# A nanobody against an Acinetobacter DUF1376 protein

The target is a DUF1376 domain-containing protein from Acinetobacter, possibly one domain of a longer chain.

Target sequence: MKDISPLIVPPLVPNLVVPPLVPPKCDLTSFHFLAIEVNNFLSSLEWISFNYVEKVAFFNLLLKSWHQIPCSSLPNDDVLLKHFSGVGQKWGKIKENVLSGWVLASDGRYYHPYVAKRALEAWLIKLNASLDANKGNEKRWNVSIDSSELLADLEEALQCLKILNPTSKTLESHVLKAIVRANKHIDNYVNLSRGDPNINKHNQTKKILNKKEDINASWERNDLTSQILESKRKN

The binder is a 117-residue nanobody (VHH).

Starting sequence: EVQLVESGGGLVQPGRSLTLSCAASGSTLYAAIVGWYRQAPGKQRELVAAINLSFIEYADSVKGRFTISRDNAKNSIYLQMNSLRPEDTALYYCARRSTGNNDKLYWGQGTQVTVSS

Numbering is sequential along each chain and follows no antibody scheme. The target's site includes a largely hydrophobic stretch from Leu12 to Leu21, a helix bearing Glu96, Leu99 and Ser100, and surfaces around Leu45, Pro113 and Ile163. All structures and binding outcomes here are computed, not measured. Each variant is built on the best design so far, the current lead, and compared with it.

## CDR2 and the CDR3 loop

The first variant changes isoleucine 51 to tryptophan and isoleucine 56 to tryptophan in CDR2, where both residues only graze target Leu16. This binder is predicted to underperform the starting design by a wide margin. No reliable bound arrangement emerges, so contacts cannot explain the loss. Position 51 usually faces a nanobody's core, and the bulky rings may distort the loop.

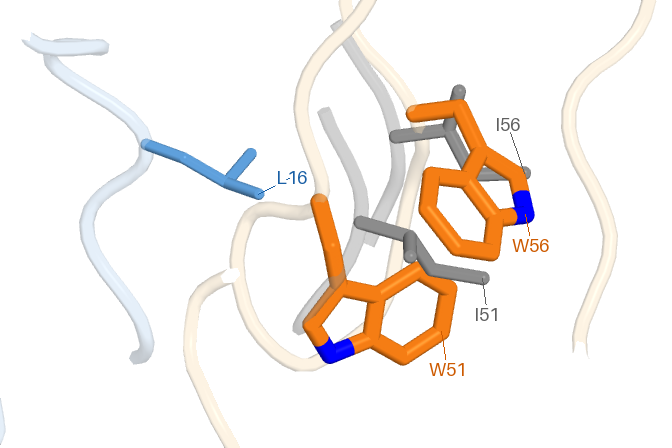
Isoleucines 51 and 56 to tryptophan, overlaid on the earlier pose near target Leu16, with old side chains gray, new ones orange and target residues blue. Here and below, any dashes link polar atoms that lie close in one sampled model; the description keeps to bonds found in a majority of the models.

In CDR3, glycine 100 to valine replaces a residue that just brushes target Tyr110. The change is predicted to enhance affinity greatly, and this variant becomes the current lead. Binder Val100 rests against target Glu96 and Leu99. Over in CDR2, Leu53 and Ser54 gain contact with target Ile163, the serine hydrogen bonding to its backbone. Valine probably fills space beside the helix and may also steady the loop.

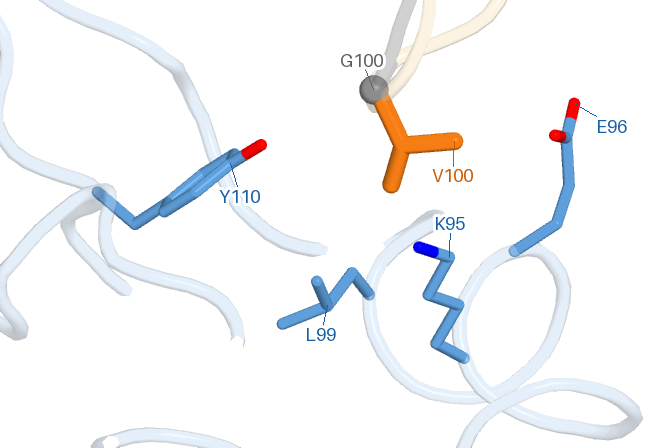
Glycine 100 to valine, with target Lys95, Glu96, Leu99 and Tyr110.

## The CDR1 edge and the CDR2 tip

Serine 27 to glycine comes paired with leucine 53 to isoleucine. Binder Ser27 lightly touches target Leu45 and Ser100, while binder Leu53 sits against target Leu21, Val103 and Ile163. Modeling suggests that the binder loses affinity. Its Ile53 adds target Val18, Pro113 and Leu164, but binder positions 53 to 55 all stop packing against target Ile163, and the hydrogen bond there disappears. Branching nearer the backbone may shift the CDR2 tip, though the glycine could contribute.

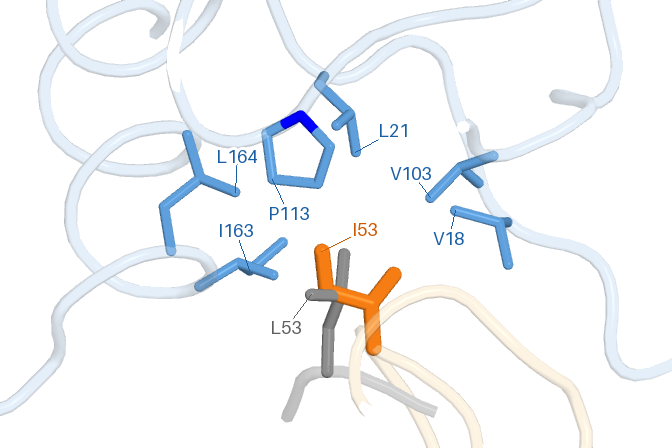
Leucine 53 to isoleucine, with target Val18, Leu21, Val103, Pro113, Ile163 and Leu164.

Another variant changes that same leucine 53 to phenylalanine, along with arginine 96 to serine. Binder Arg96 hydrogen bonds to the backbone of target Ser100. The variant is expected to bind far more weakly than the current lead. It cannot be placed on the target with confidence. Crowding at the tip and loss of the arginine's bond are both plausible causes.

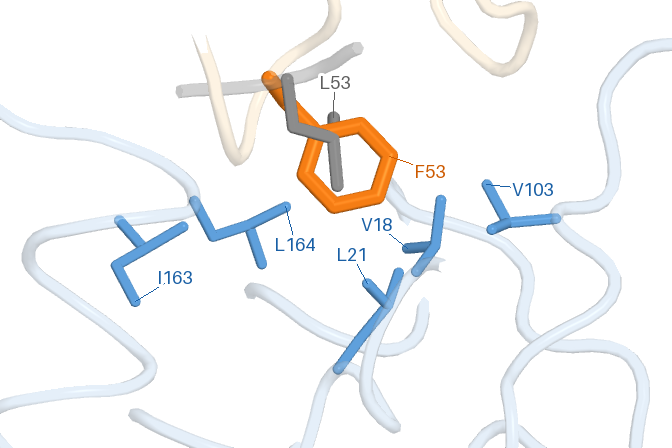
Leucine 53 to phenylalanine, with target Val18, Leu21, Val103, Ile163 and Leu164.

Serine 27 to isoleucine enlarges the CDR1 residue that skims target Leu45 and Ser100. This change is predicted to preserve affinity and is not carried forward. Binder Ile27 lies against target Ser100, binder Ile33 reaches target Leu16, and binder Lys104 forms a salt bridge with target Glu96. These additions bring no clear benefit, and position 27 appears peripheral.

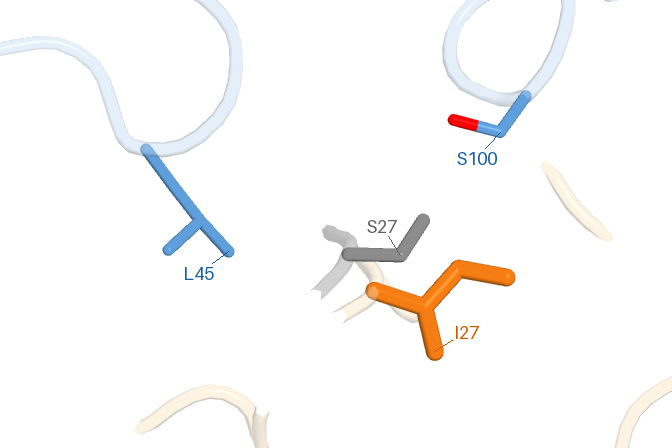
Serine 27 to isoleucine, with target Leu45 and Ser100.

## Along the target's proline-rich stretch

Phenylalanine 55 to isoleucine is combined with asparagine 102 to proline. The phenylalanine contacts target Val18, Pro19 and Ile163, whereas the asparagine scarcely reaches target Val13 and Leu104. In the model, the binder gains affinity, and both changes join Val100 in the current lead. Binder Ile55 trades target Pro19 for Leu16, whose backbone gains a hydrogen bond from binder Glu57. Binder Pro102 only grazes target Val13. A better aliphatic fit, a stiffer CDR3 or both could be responsible.

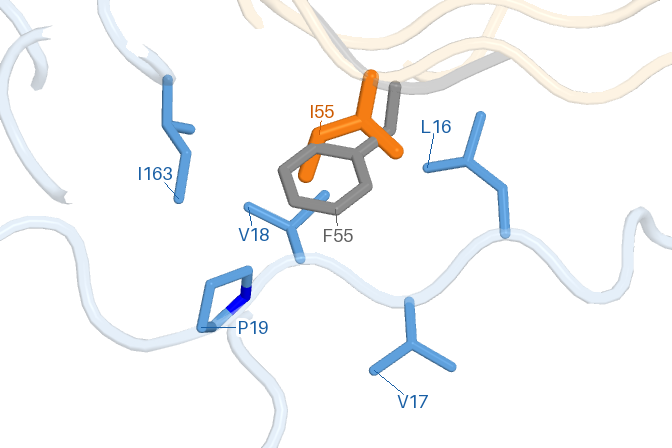
Phenylalanine 55 to isoleucine, with target Leu16, Val17, Val18, Pro19 and Ile163.

Arginine 97 to glutamine removes the charge from a CDR3 residue lying against target Val13. This binder matches the current lead in predicted binding and is not adopted. Its Gln97 keeps only a faint touch on that valine, suggesting that neither the packing nor the charge contributes much.

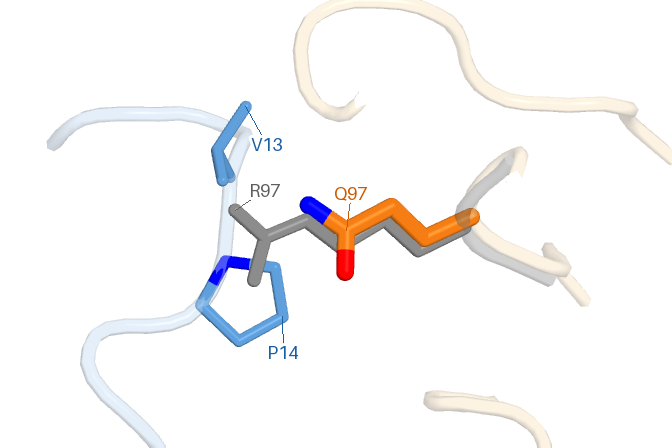
Arginine 97 to glutamine, with target Val13 and Pro14.

Alanine 50 to valine and asparagine 52 to aspartate alter residues that contact target Pro14 and Val18, respectively. Together they are predicted to reduce affinity. Both new side chains meet target Leu16, and CDR3 gains hydrogen bonds to the target backbone. However, binder Ala31, Leu47 and Leu53 lose their respective contacts with target Gly101, Pro14 and Leu21. A carboxylate probably pays to shed water beside this hydrophobic stretch, and the valine's bulk may also interfere.

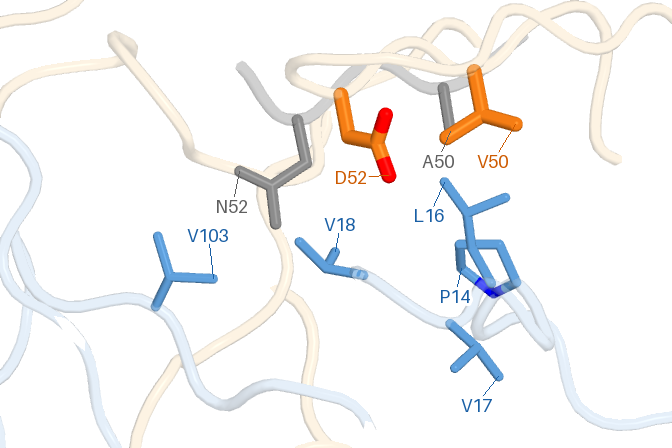
Alanine 50 to valine and asparagine 52 to aspartate, with target Pro14, Leu16, Val18 and Val103.

The next variant changes isoleucine 55 to valine and arginine 96 to asparagine. The isoleucine spans target Leu16, Val18 and Ile163, and the arginine bonds to the backbone of target Ser100. Modeling indicates a loss of affinity. Binder Val55 falls short of target Ile163, and binder Asn96 finds no lasting partner. Either shortening could explain the result, despite new contacts from binder Ser27 to target Ser100 and binder Arg45 to target Pro11.

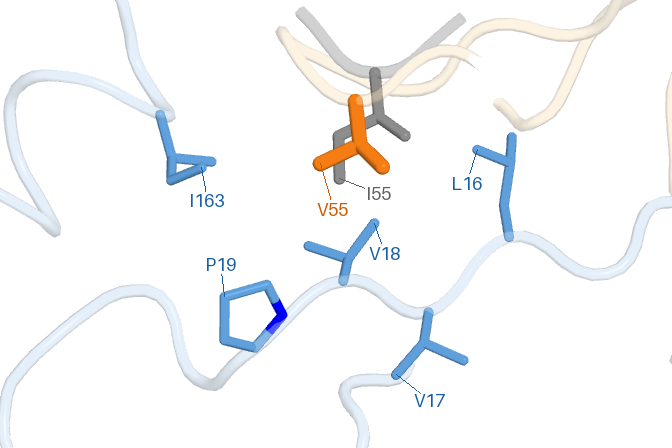
Isoleucine 55 to valine, with target Leu16, Val17, Val18, Pro19 and Ile163.

Isoleucine 51 to leucine accompanies asparagine 52 to aspartate, at positions that respectively brush target Leu16 and rest on target Val18. This binder is predicted to underperform the current lead. Both contacts persist, and binder Thr99 adds a hydrogen bond to the backbone of target Ser100, so the contacts do not explain the decline. The recurrence of aspartate points toward an unfavorable charge, although neither variant isolates it.

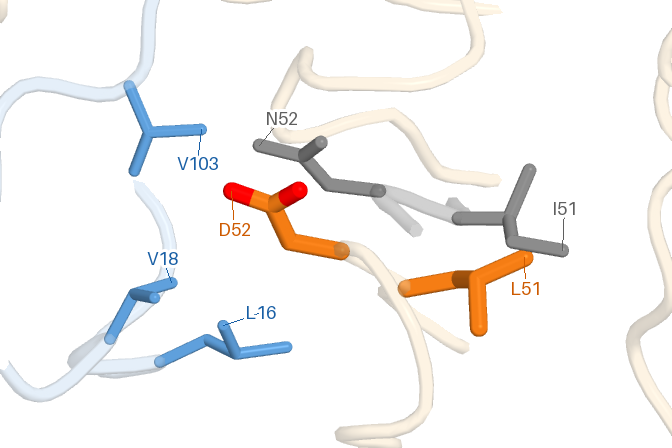
Isoleucine 51 to leucine and asparagine 52 to aspartate, with target Leu16, Val18 and Val103.

Serine 54 to phenylalanine and isoleucine 55 to tryptophan put rings at the CDR2 tip. The serine hydrogen bonds to the backbone of target Lys162 and Ile163, and the isoleucine bridges target Leu16, Val18 and Ile163. The pair is expected to reduce affinity. Binder Phe54 contacts target Val18, Pro19, Leu21 and Ile163 but loses the serine's bonds. Binder Trp55 exchanges the earlier packing for a bond to the backbone of target Val17. The added hydrophobic surface seems a poor substitute for the smaller residues' fit.

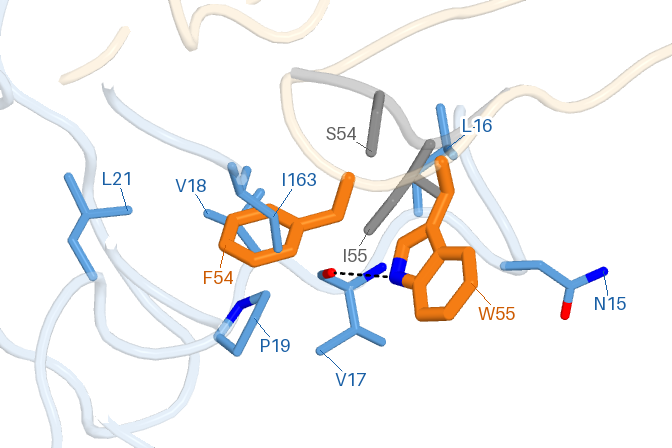
Serine 54 to phenylalanine and isoleucine 55 to tryptophan, with the old binder overlaid on the new pose near target Val17, Val18, Pro19, Leu21 and Ile163.

## The CDR3 flanks and neighboring loops

Leucine 105 to aspartate places a charge where CDR3 leans on target Leu12. Modeling suggests that the binder retains its affinity, and the current lead stays. Binder Asp105 makes no stable target contact, and binder Ala31 leaves target Pro113, while binder Thr99 bonds to the backbone of target Ser100. The leucine's contact seems dispensable, or else the new bond offsets its loss.

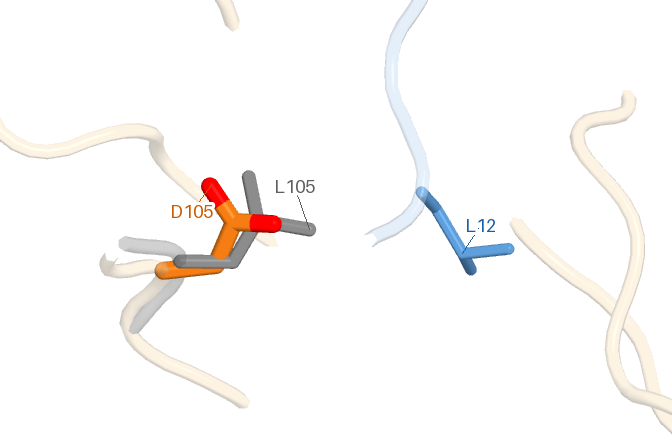
Leucine 105 to aspartate, with target Leu12.

In CDR1, serine 27 to lysine comes with threonine 28 to alanine. Both original residues skim target Leu45 and Ser100, and the threonine also grazes target Gly101. Predicted binding is about level with the current lead, and neither change is kept. Binder Lys27 lies along target Asn97 and Ser100, while binder Ala28 just reaches target Leu45. This edge again appears tolerant.

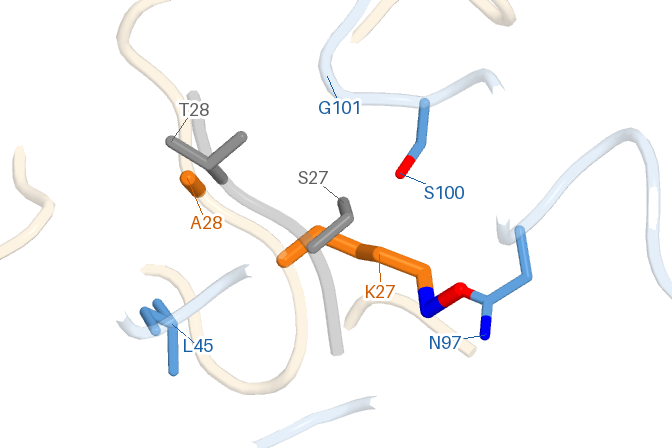
Serine 27 to lysine and threonine 28 to alanine, with target Leu45, Asn97, Ser100 and Gly101.

Arginine 96 to serine and arginine 97 to leucine replace the binder's partners for the target's Ser100 backbone and Val13, respectively. These changes are predicted to reduce affinity sharply. Neither new residue holds a target contact. Despite some gains elsewhere, binder Tyr37 loses its bond to the backbone of target Leu12, and packing is lost at target Pro14 and Pro113. Because glutamine is tolerated at 97, removal of Arg96 is the likelier cause, though it is never changed alone.

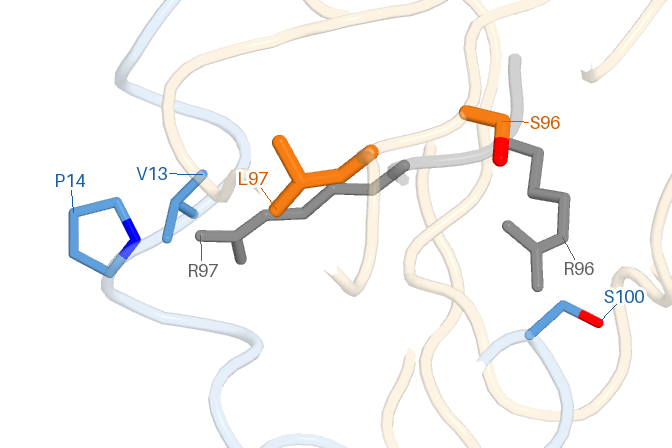
Arginine 96 to serine and arginine 97 to leucine, with target Val13, Pro14 and Ser100.

Asparagine 52 to alanine and leucine 105 to phenylalanine change residues that rest on target Val18 and Leu12, respectively. Modeling suggests that the binder gains affinity, making this variant the current lead. Binder Ala52 meets target Leu16, and binder Phe105 covers both target Leu12 and Val13. Binder Thr28 also reaches target Glu46, and binder Thr99 bonds to the backbone of target Ser100. A small nonpolar residue and a broad ring both plausibly suit the hydrophobic stretch, but their contributions cannot be separated.

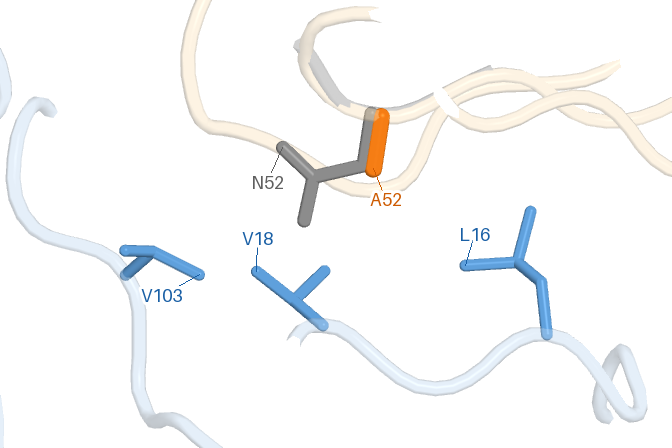
Asparagine 52 to alanine, with target Leu16, Val18 and Val103.

## The whole interface

The best design overall carries asparagine 52 to alanine, phenylalanine 55 to isoleucine, glycine 100 to valine, asparagine 102 to proline and leucine 105 to phenylalanine. It is predicted to bind far better than the starting design, with a confidently modeled interface.

Final sequence: EVQLVESGGGLVQPGRSLTLSCAASGSTLYAAIVGWYRQAPGKQRELVAAIALSIIEYADSVKGRFTISRDNAKNSIYLQMNSLRPEDTALYYCARRSTVNPDKFYWGQGTQVTVSS

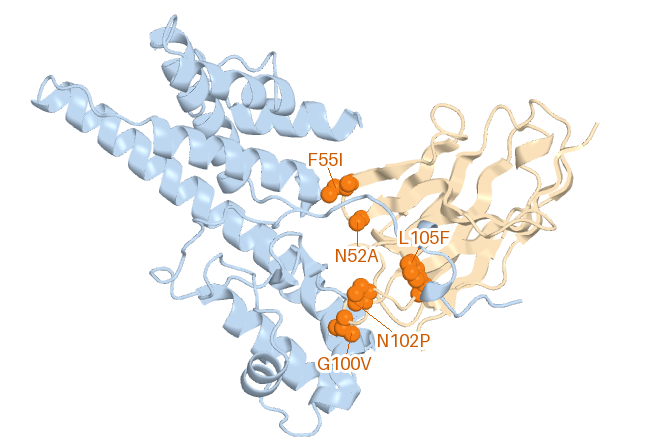
The final complex, with the target pale blue, the binder pale orange and side chains that differ from the start as orange spheres.

Against the target's Glu96 to Ser100 helix, the predictions favor a compact hydrophobic residue at binder position 100, where valine gives the only gain traceable to a single change. They also favor keeping binder Arg96 for its reach to the target backbone. Every variant lacking it fares worse, though each carries a second change.

In CDR2, the predictions favor modest nonpolar side chains around a serine. Binder Ala52, Leu53 and Ile55 together cover target Leu16, Val18, Leu21 and Ile163, while binder Ser54 bonds to the backbone of target Lys162 and Ile163. Binder Pro102 and Phe105 belong to favorable pairs, but their individual value is unresolved. Positions 27, 28, 97 and 105 each tolerate at least one replacement.

The changes to avoid, all judged from paired variants, are large aromatics at binder positions 51 and 53 to 56, aspartate at 52, isoleucine at 53, valine at 55 and short polar residues at 96. Overall, the predictions favor close hydrophobic packing that preserves the hydrogen bonds to the target backbone at Ser100 and Ile163.